# Redesigning a minibinder against a Mycobacteriales VOC domain protein

The starting design was an 81-residue, four-helix minibinder that lay across the strands and loops of a VOC domain-containing protein from Mycobacteriales. All structures here were modelled, so every effect on binding is a prediction rather than a measurement.

Target sequence: MSEYSAPAGAPIWFDLMSSDPAAAAEFYGRIFGWEVEGPPRDEFGGYQVFTKNGKRVAGLMPHMEGGGPSDVWSVYLRTDDPAVTAKSIEEAGGTVLVPAMDVGGEGTMMVAVDSAGATVGFWKPGTNAGFTEWGGHGSPYWFESQSKEYAKSVDFYEKVLGARIEPVGTGGDPDQAGPDEYGQVFLGDTSYSGIMNSAKLFPPEVPSFWQVYVYVDDVAATVAQVEQLGGAIVMAGEETPYGTLAAVRDPFGALFCLGHPPEGM

Starting binder: MKYFSDEELEFFKEMGGNIKDAKEIFEELRKEVEEIKKDKSLSDEEKRKKKYELMKEYMKEHPNPLVQAILNLVRVAILMS

The predicted pose of the binder on its target:
Amino acid sequence: MSEYSAPAGAPIWFDLMSSDPAAAAEFYGRIFGWEVEGPPRDEFGGYQVFTKNGKRVAGLMPHMEGGGPSDVWSVYLRTDDPAVTAKSIEEAGGTVLVPAMDVGGEGTMMVAVDSAGATVGFWKPGTNAGFTEWGGHGSPYWFESQSKEYAKSVDFYEKVLGARIEPVGTGGDPDQAGPDEYGQVFLGDTSYSGIMNSAKLFPPEVPSFWQVYVYVDDVAATVAQVEQLGGAIVMAGEETPYGTLAAVRDPFGALFCLGHPPEGM
Amino acid sequence: MKYFSDEELEFFKEMGGNIKDAKEIFEELRKEVEEIKKDKSLSDEEKRKKKYELMKEYMKEHPNPLVQAILNLVRVAILMS
């Protein structure tokens, strides 16, 4: 477990749109030890914050009546200058859907669609500086764009984040590294995310999206808990060179991933 | 085992809506939110209520799944702006 302060371009926050926030809070409380910081307040649209050991981890908000997807995790990347980032997005083939907007001193939010069609948030920290722990039970340890247009995603994030994206092998075989399969996103010498070519993995209807990987001490044990608590197992623990990985859904269908990386990662 | 249900796949077909139209709709919403924010005859609570009702109106008028998804995502930010 490491203390984390997101550098520019790195993942800084994630939040859950939930059809039943109270039940979701019970579920994540049991598998991750998360608590909710205070009750929902109407002036904040019912938004709440998950904590662990008194440290902020993720957001939680109720789904608004009237449709649209519910039970979805959303990912936010740090920006220090939303106006510059907005210009970069448009020049790199993305679209700024919701321009930068102050959120009551907590920070500045912007929402975009990247060049591969993935919704991605951007956050300039204010009093909410994002999550502060990386890689401990119930903390994020990786973020991943599931891209249906891999080359477009690589070009986009190189331009928008100033990132260097290095191709890596997807099966852990160093001889299988290819430019079209997986790129590790570097911001200077640090890396907190990757881009995966998911066009061959998911049906054509599935859009590009960002995924969170939450660290757990024991993937098999947490997968069993998810199932016992009414969630669903999408992909049971799989051994990879990057550790044991699983994909699951909470009881209301929100998709997220679990992992236990090898020692020293 | 299916990573996504058939119901989800059908929803995704509908959500692959027109990004350009969504951008225009949010630009209109932004302008209306700014008008509410600038109205000095309203208390902060009255502004929040007006913004909330405006978002409900946009939800009803724009069945585009992308608009509805993004409006849900940003509604707290709008209320607190």

The binder's N-terminal Y3 and F4 sat in a hydrophobic patch around target F202, V234 and L255. Helix 1 ran alongside the target's P203–P207 loop, helix 2 crossed target T95–V98, and helix 3 leaned on target M64. Helix 4 made the broadest contact, from target P69 and M17 across V111 to F44 and M101. Each variant was compared with the parent sequence, the best design up to that point.

## E27D + P65S + V76E + L79M

Binder V76 had packed against target F44 and Y47. The other three only grazed the target: E27 at P99, P65 at P69, and L79 at E43 and G45. The variant was a poorer predicted binder. E76 lay against target Y47 and V103 but left F44, M79 settled on target G45, and D27 and S65 contributed little. A carboxylate probably suited this nonpolar spot badly, though the other mutations may have shared the blame.

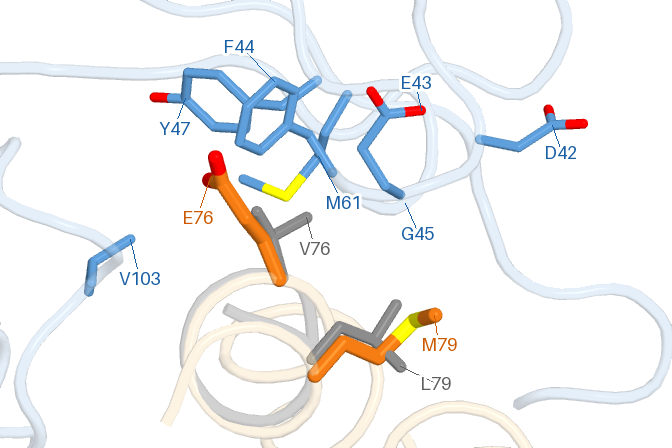
Binder V76E + L79M near target F44, G45, Y47 and V103, with old side chains gray, new ones orange and target residues blue. The close-ups each come from a single predicted structure, whose polar contacts are dashed; the text goes by what most predictions agree on, which may be fewer bonds.

## E8A + K56A

Binder E8 had formed a salt bridge with target R249, and K56 had rested on target M64. With both cut back to alanine, the modelled interface deteriorated sharply. The binder shifted, leaving A8 just brushing target S70 and V72, and binder Y3 lost its backbone hydrogen bond to R249. The salt bridge may have held the N-terminal segment in register, but it was not removed on its own.

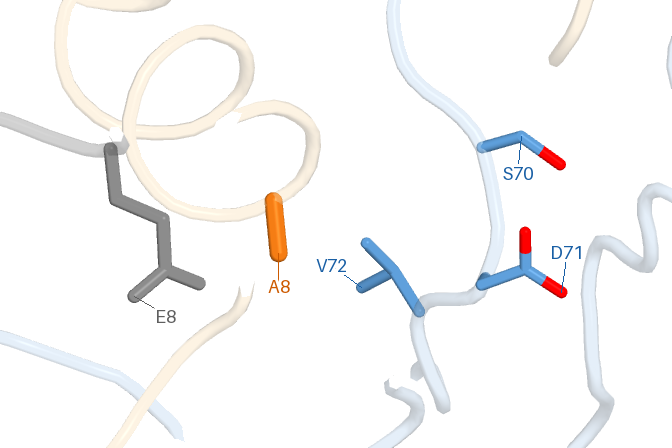
Binder E8A near target S70, D71 and V72, with the old binder laid onto the new pose.

## F12K + K13R + I19N + M80H

Binder F12 had covered target E205, V206 and P207, with K13 also against E205. Binder I19 had touched target T95, while M80 packed on target F44 and V103 and made a backbone hydrogen bond to G104. By the model, this variant was far less likely to bind. It had no reliable placement, so there were no new contacts to read. Making three separate hydrophobic contacts polar at once plausibly cost too much.

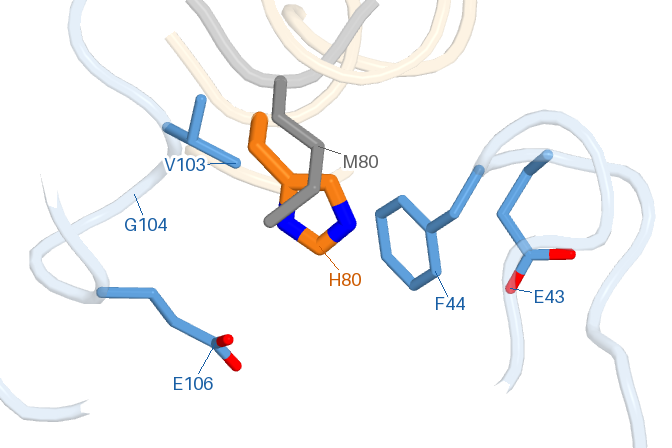
Binder M80H with target E43, F44, V103 and G104.

## S81M

The binder's terminal S81 had rested on target M101. Methionine there weakened the modelled interaction. M81 touched the same residue, and binder F26 gained target P99 and M101, but helix 4 lost packing on target L97, M109 and V111. The larger side chain may have nudged that helix off its seat.

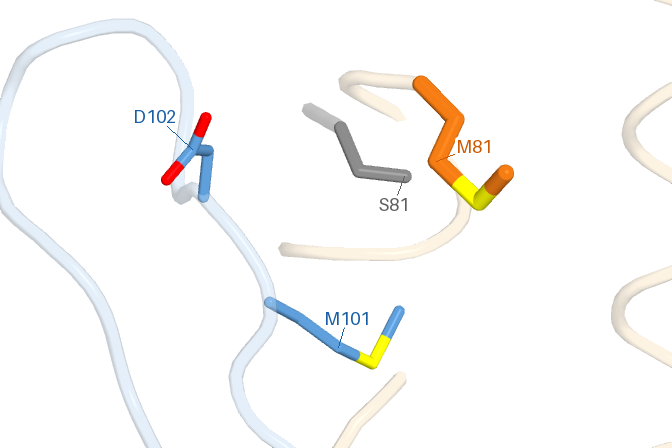
Binder S81M beside target M101 and D102.

## Y3Q

Binder Y3 had packed among target F202, V234, A247 and L255, with its backbone hydrogen-bonded to R249. The glutamine variant was less likely to bind, by the model. Q3 kept the hydrogen bond and still reached F202 and V234, but missed A247 and L255, while binder F4 lost target F209. The ring itself seems to have mattered, filling nonpolar space that a slim amide could not.

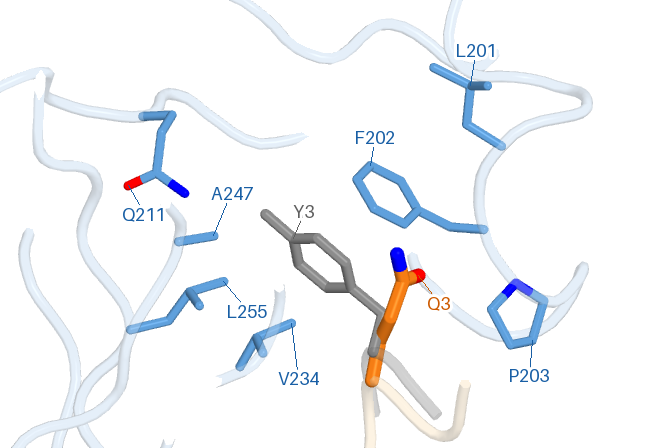
Binder Y3Q among target F202, V234, A247 and L255.

## F4L + F26Y

Binder F4 had nestled against target F202, V206, F209 and L255, and F26 against target V98. The pair produced a much poorer predicted binder. Y26 kept V98 and added target P99, whereas L4 retained only V206, and binder Y3, L9 and F12 each shed packing. The damage clustered around position 4, suggesting that leucine was too small to replace the ring.

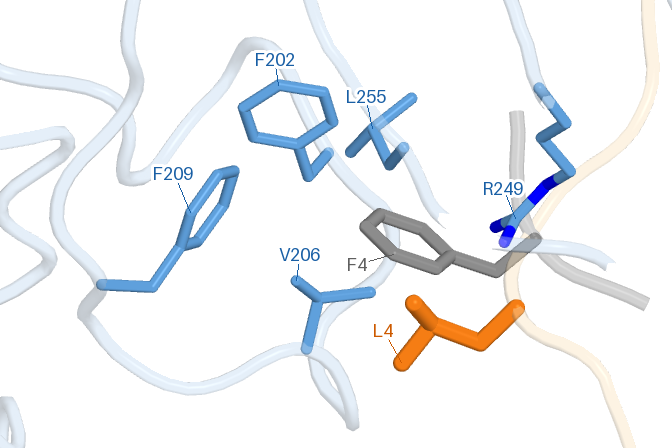
Binder F4L with target F202, V206, F209 and L255.

## N72Q

Binder N72 had packed on target M17, H63 and M64 and hydrogen-bonded to the M64 backbone. With glutamine, the modelled interface improved, and this became the parent sequence. Q72 kept those contacts and added hydrogen bonds to target H63 and the backbone of G67. Better polar pairing with this loop was the likely reason. Binder K56 came off target M64, which hinted that its contact was dispensable.

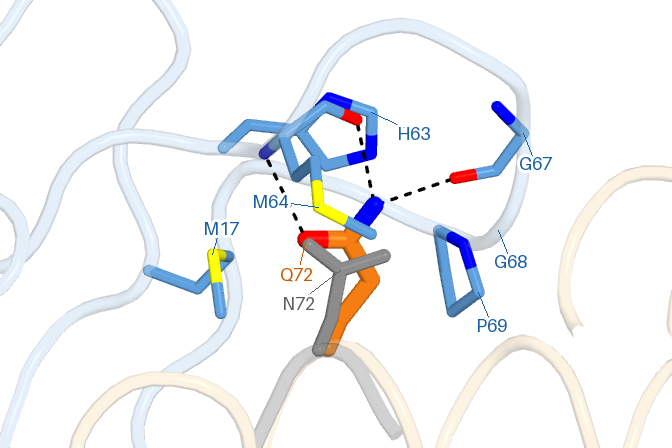
Binder N72Q near target M17, H63, M64 and G67.

## K2I

Binder K2 had made only glancing contact with target V234. Isoleucine gave a poorer predicted binder. I2 packed on target F202 and V234, but binder Y3 lost both, along with A247. The new hydrophobic side chain apparently competed with the tyrosine for the same patch.

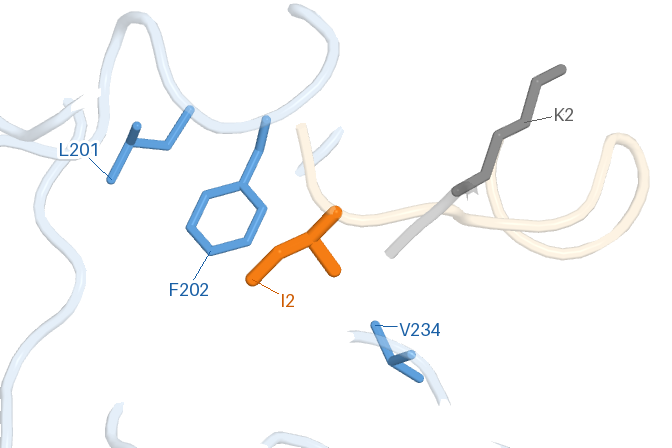
Binder K2I near target F202 and V234, with the old binder laid onto the new pose.

## K2V + F11L + I78D + L79Y

Binder F11 had packed on target P69 and I78 on target M101, while K2 and L79 skimmed target V234 and G45, respectively. The modelled interaction became much weaker. V2 found no lasting partner, L11 stayed on P69, and Y79 packed on target F44 and G45. Binder Q68 lost its hydrogen bond to the target G68 backbone. D78 put a charge against the nonpolar M101, a likely penalty, although this variant could not isolate it.

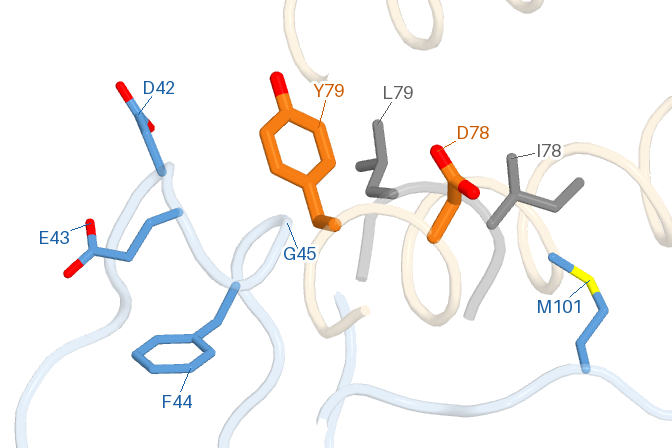
Binder I78D + L79Y near target F44, G45 and M101.

## E7K + F11D + A69Y + Q72D

Binder E7 had no persistent target contact, F11 and A69 both touched target P69, and Q72 was hydrogen-bonded to target H63, M64 and G67. This combination was a better predicted binder and replaced the parent sequence. Y69 spread over target M17, P69, V72 and T119 and hydrogen-bonded to S74. D72 kept the bonds to H63 and the M64 backbone but not to G67, and neither K7 nor D11 engaged the target. Tyrosine filling space that alanine had left empty is an attractive explanation, though the four mutations were only tested together.

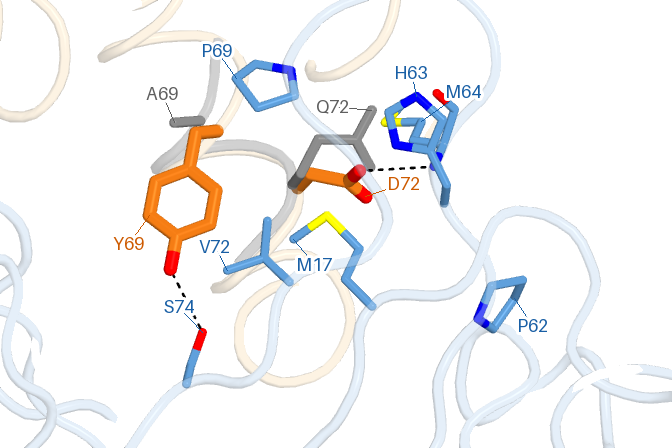
Binder A69Y + Q72D with target M17, H63, M64, P69, V72 and S74.

## L71I

Binder L71 had no regular partner on the target. The variant was about as likely to bind as before, by the model, and the parent sequence was kept. I71 also stayed clear of the target, and a few nearby contacts were traded, as might be expected from a conservative swap outside the interface.

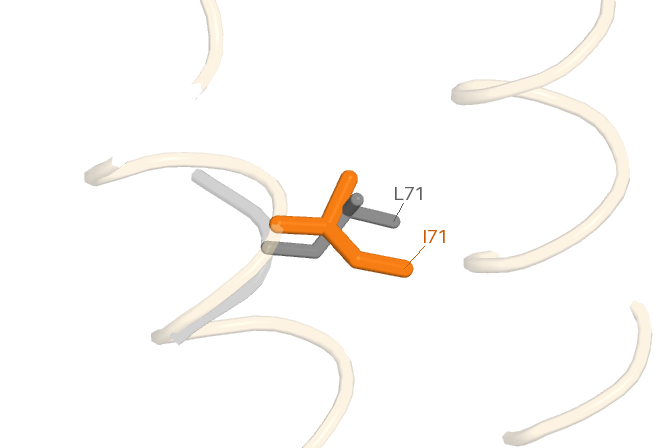
Binder L71I, with no target residue close enough to be drawn.

## K2I + F26L

In this parent sequence, binder K2 made no stable contact, and F26 lay on target V98. The modelled interface deteriorated. I2 took up target V234 while binder Y3 lost F202, A247 and L255, echoing K2I alone. L26 left V98 and merely brushed target L97, so its shorter reach may have added to the loss.

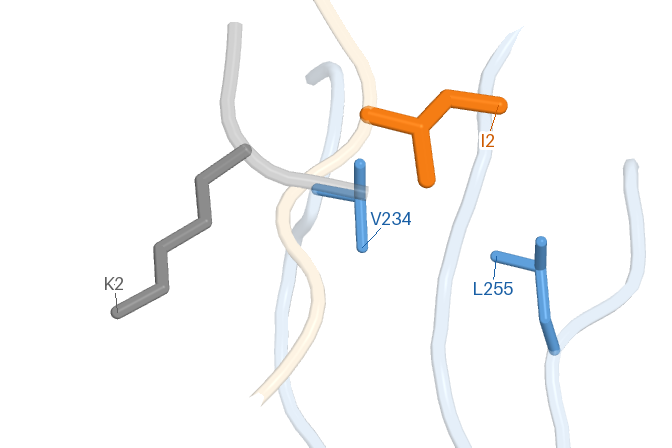
Binder K2I near target V234 and L255, with the old binder laid onto the new pose.

## F4V + K13F

Binder F4 had occupied the patch of target F202, V206, F209 and L255, and K13 had lain along target E205. These mutations made binding less likely, by the model. F13 still touched E205, but V4 contacted only target V234, and binder Y3 lost V234, A247 and its hydrogen bond to R249. As with leucine, a smaller residue at position 4 seemed to unsettle the N-terminal segment.

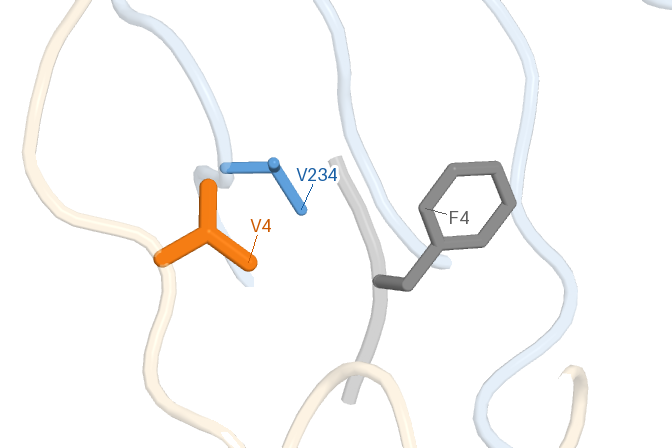
Binder F4V near target V234, with the old binder laid onto the new pose.

## S5H + K23N

Binder S5 had not engaged the target consistently, whereas K23 formed a salt bridge with target E90 and packed on T95. The modelled interaction grew weaker. H5 scarcely reached target R249, and N23 hydrogen-bonded to the backbone of target V96 and L97. Those bonds perhaps failed to repay the lost charge pair, though binder Y69 also slipped off target T119.

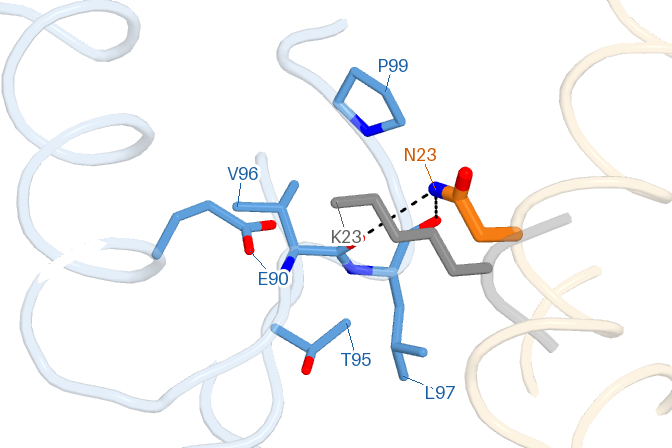
Binder K23N with target E90, T95, V96 and L97.

## R30L + V76P

Binder R30 had grazed target P99, and V76 had packed on target F44 and Y47. The modelled interaction got stronger, and the variant became the parent sequence. L30 packed on target P99 and M101, and P76 kept both aromatic partners, which glutamate had not. Binder Y3 also gained a hydrogen bond to target Q211. Leucine probably suited its nonpolar surroundings better than arginine. Proline usually strains a helix, and the contacts do not show whether it helped or was simply tolerated.

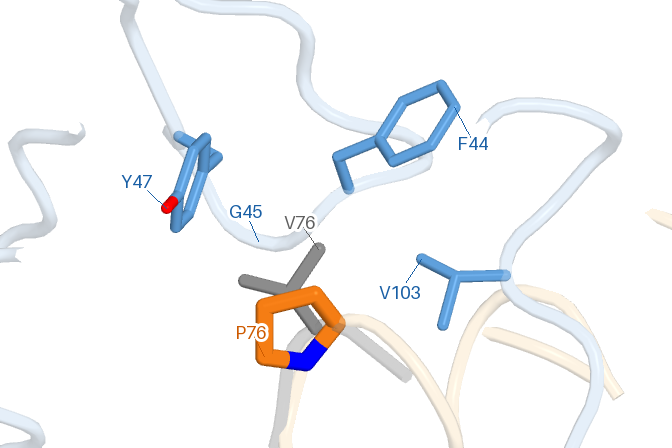
Binder V76P beside target F44, G45, Y47 and V103.

## The resulting design

The best design carried E7K + F11D + R30L + A69Y + N72D + V76P relative to the start. It was a far better predicted binder than the starting design, with a confidently modelled interface.

Final binder: MKYFSDKELEDFKEMGGNIKDAKEIFEELLKEVEEIKKDKSLSDEEKRKKKYELMKEYMKEHPNPLVQYILDLVRPAILMS

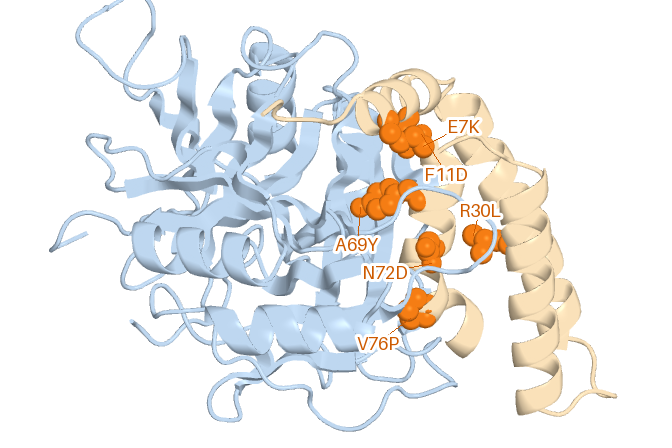
The final complex, with the target pale blue, the binder pale orange and side chains that differ from the start as orange spheres.

## What this target wants from a binder

The predictions favored aromatic rings at binder positions 3 and 4, filling the patch around target F202 and L255. They also favored keeping two charge pairs, binder E8 with target R249 and binder K23 with target E90. On helix 4, they favored a polar residue at 72 able to hydrogen-bond with target H63 and the M64 backbone, and a tyrosine at 69 reaching target S74.

Elsewhere, the better-predicted designs met nonpolar surface with nonpolar side chains: binder F12 on target V206 and P207, F26 on V98, L30 and I78 on M101, and P76 and M80 on F44. Binder I70, L73 and V74 covered target V111 but were never mutated. Apart from positions 3 and 72, these preferences rest on combined mutations or on contacts alone.

The predictions disfavored isoleucine at binder position 2, smaller residues at 4, methionine at 81, and variants carrying acids at 76 or 78. In these models, a new contact was seldom worth having if it displaced an established one.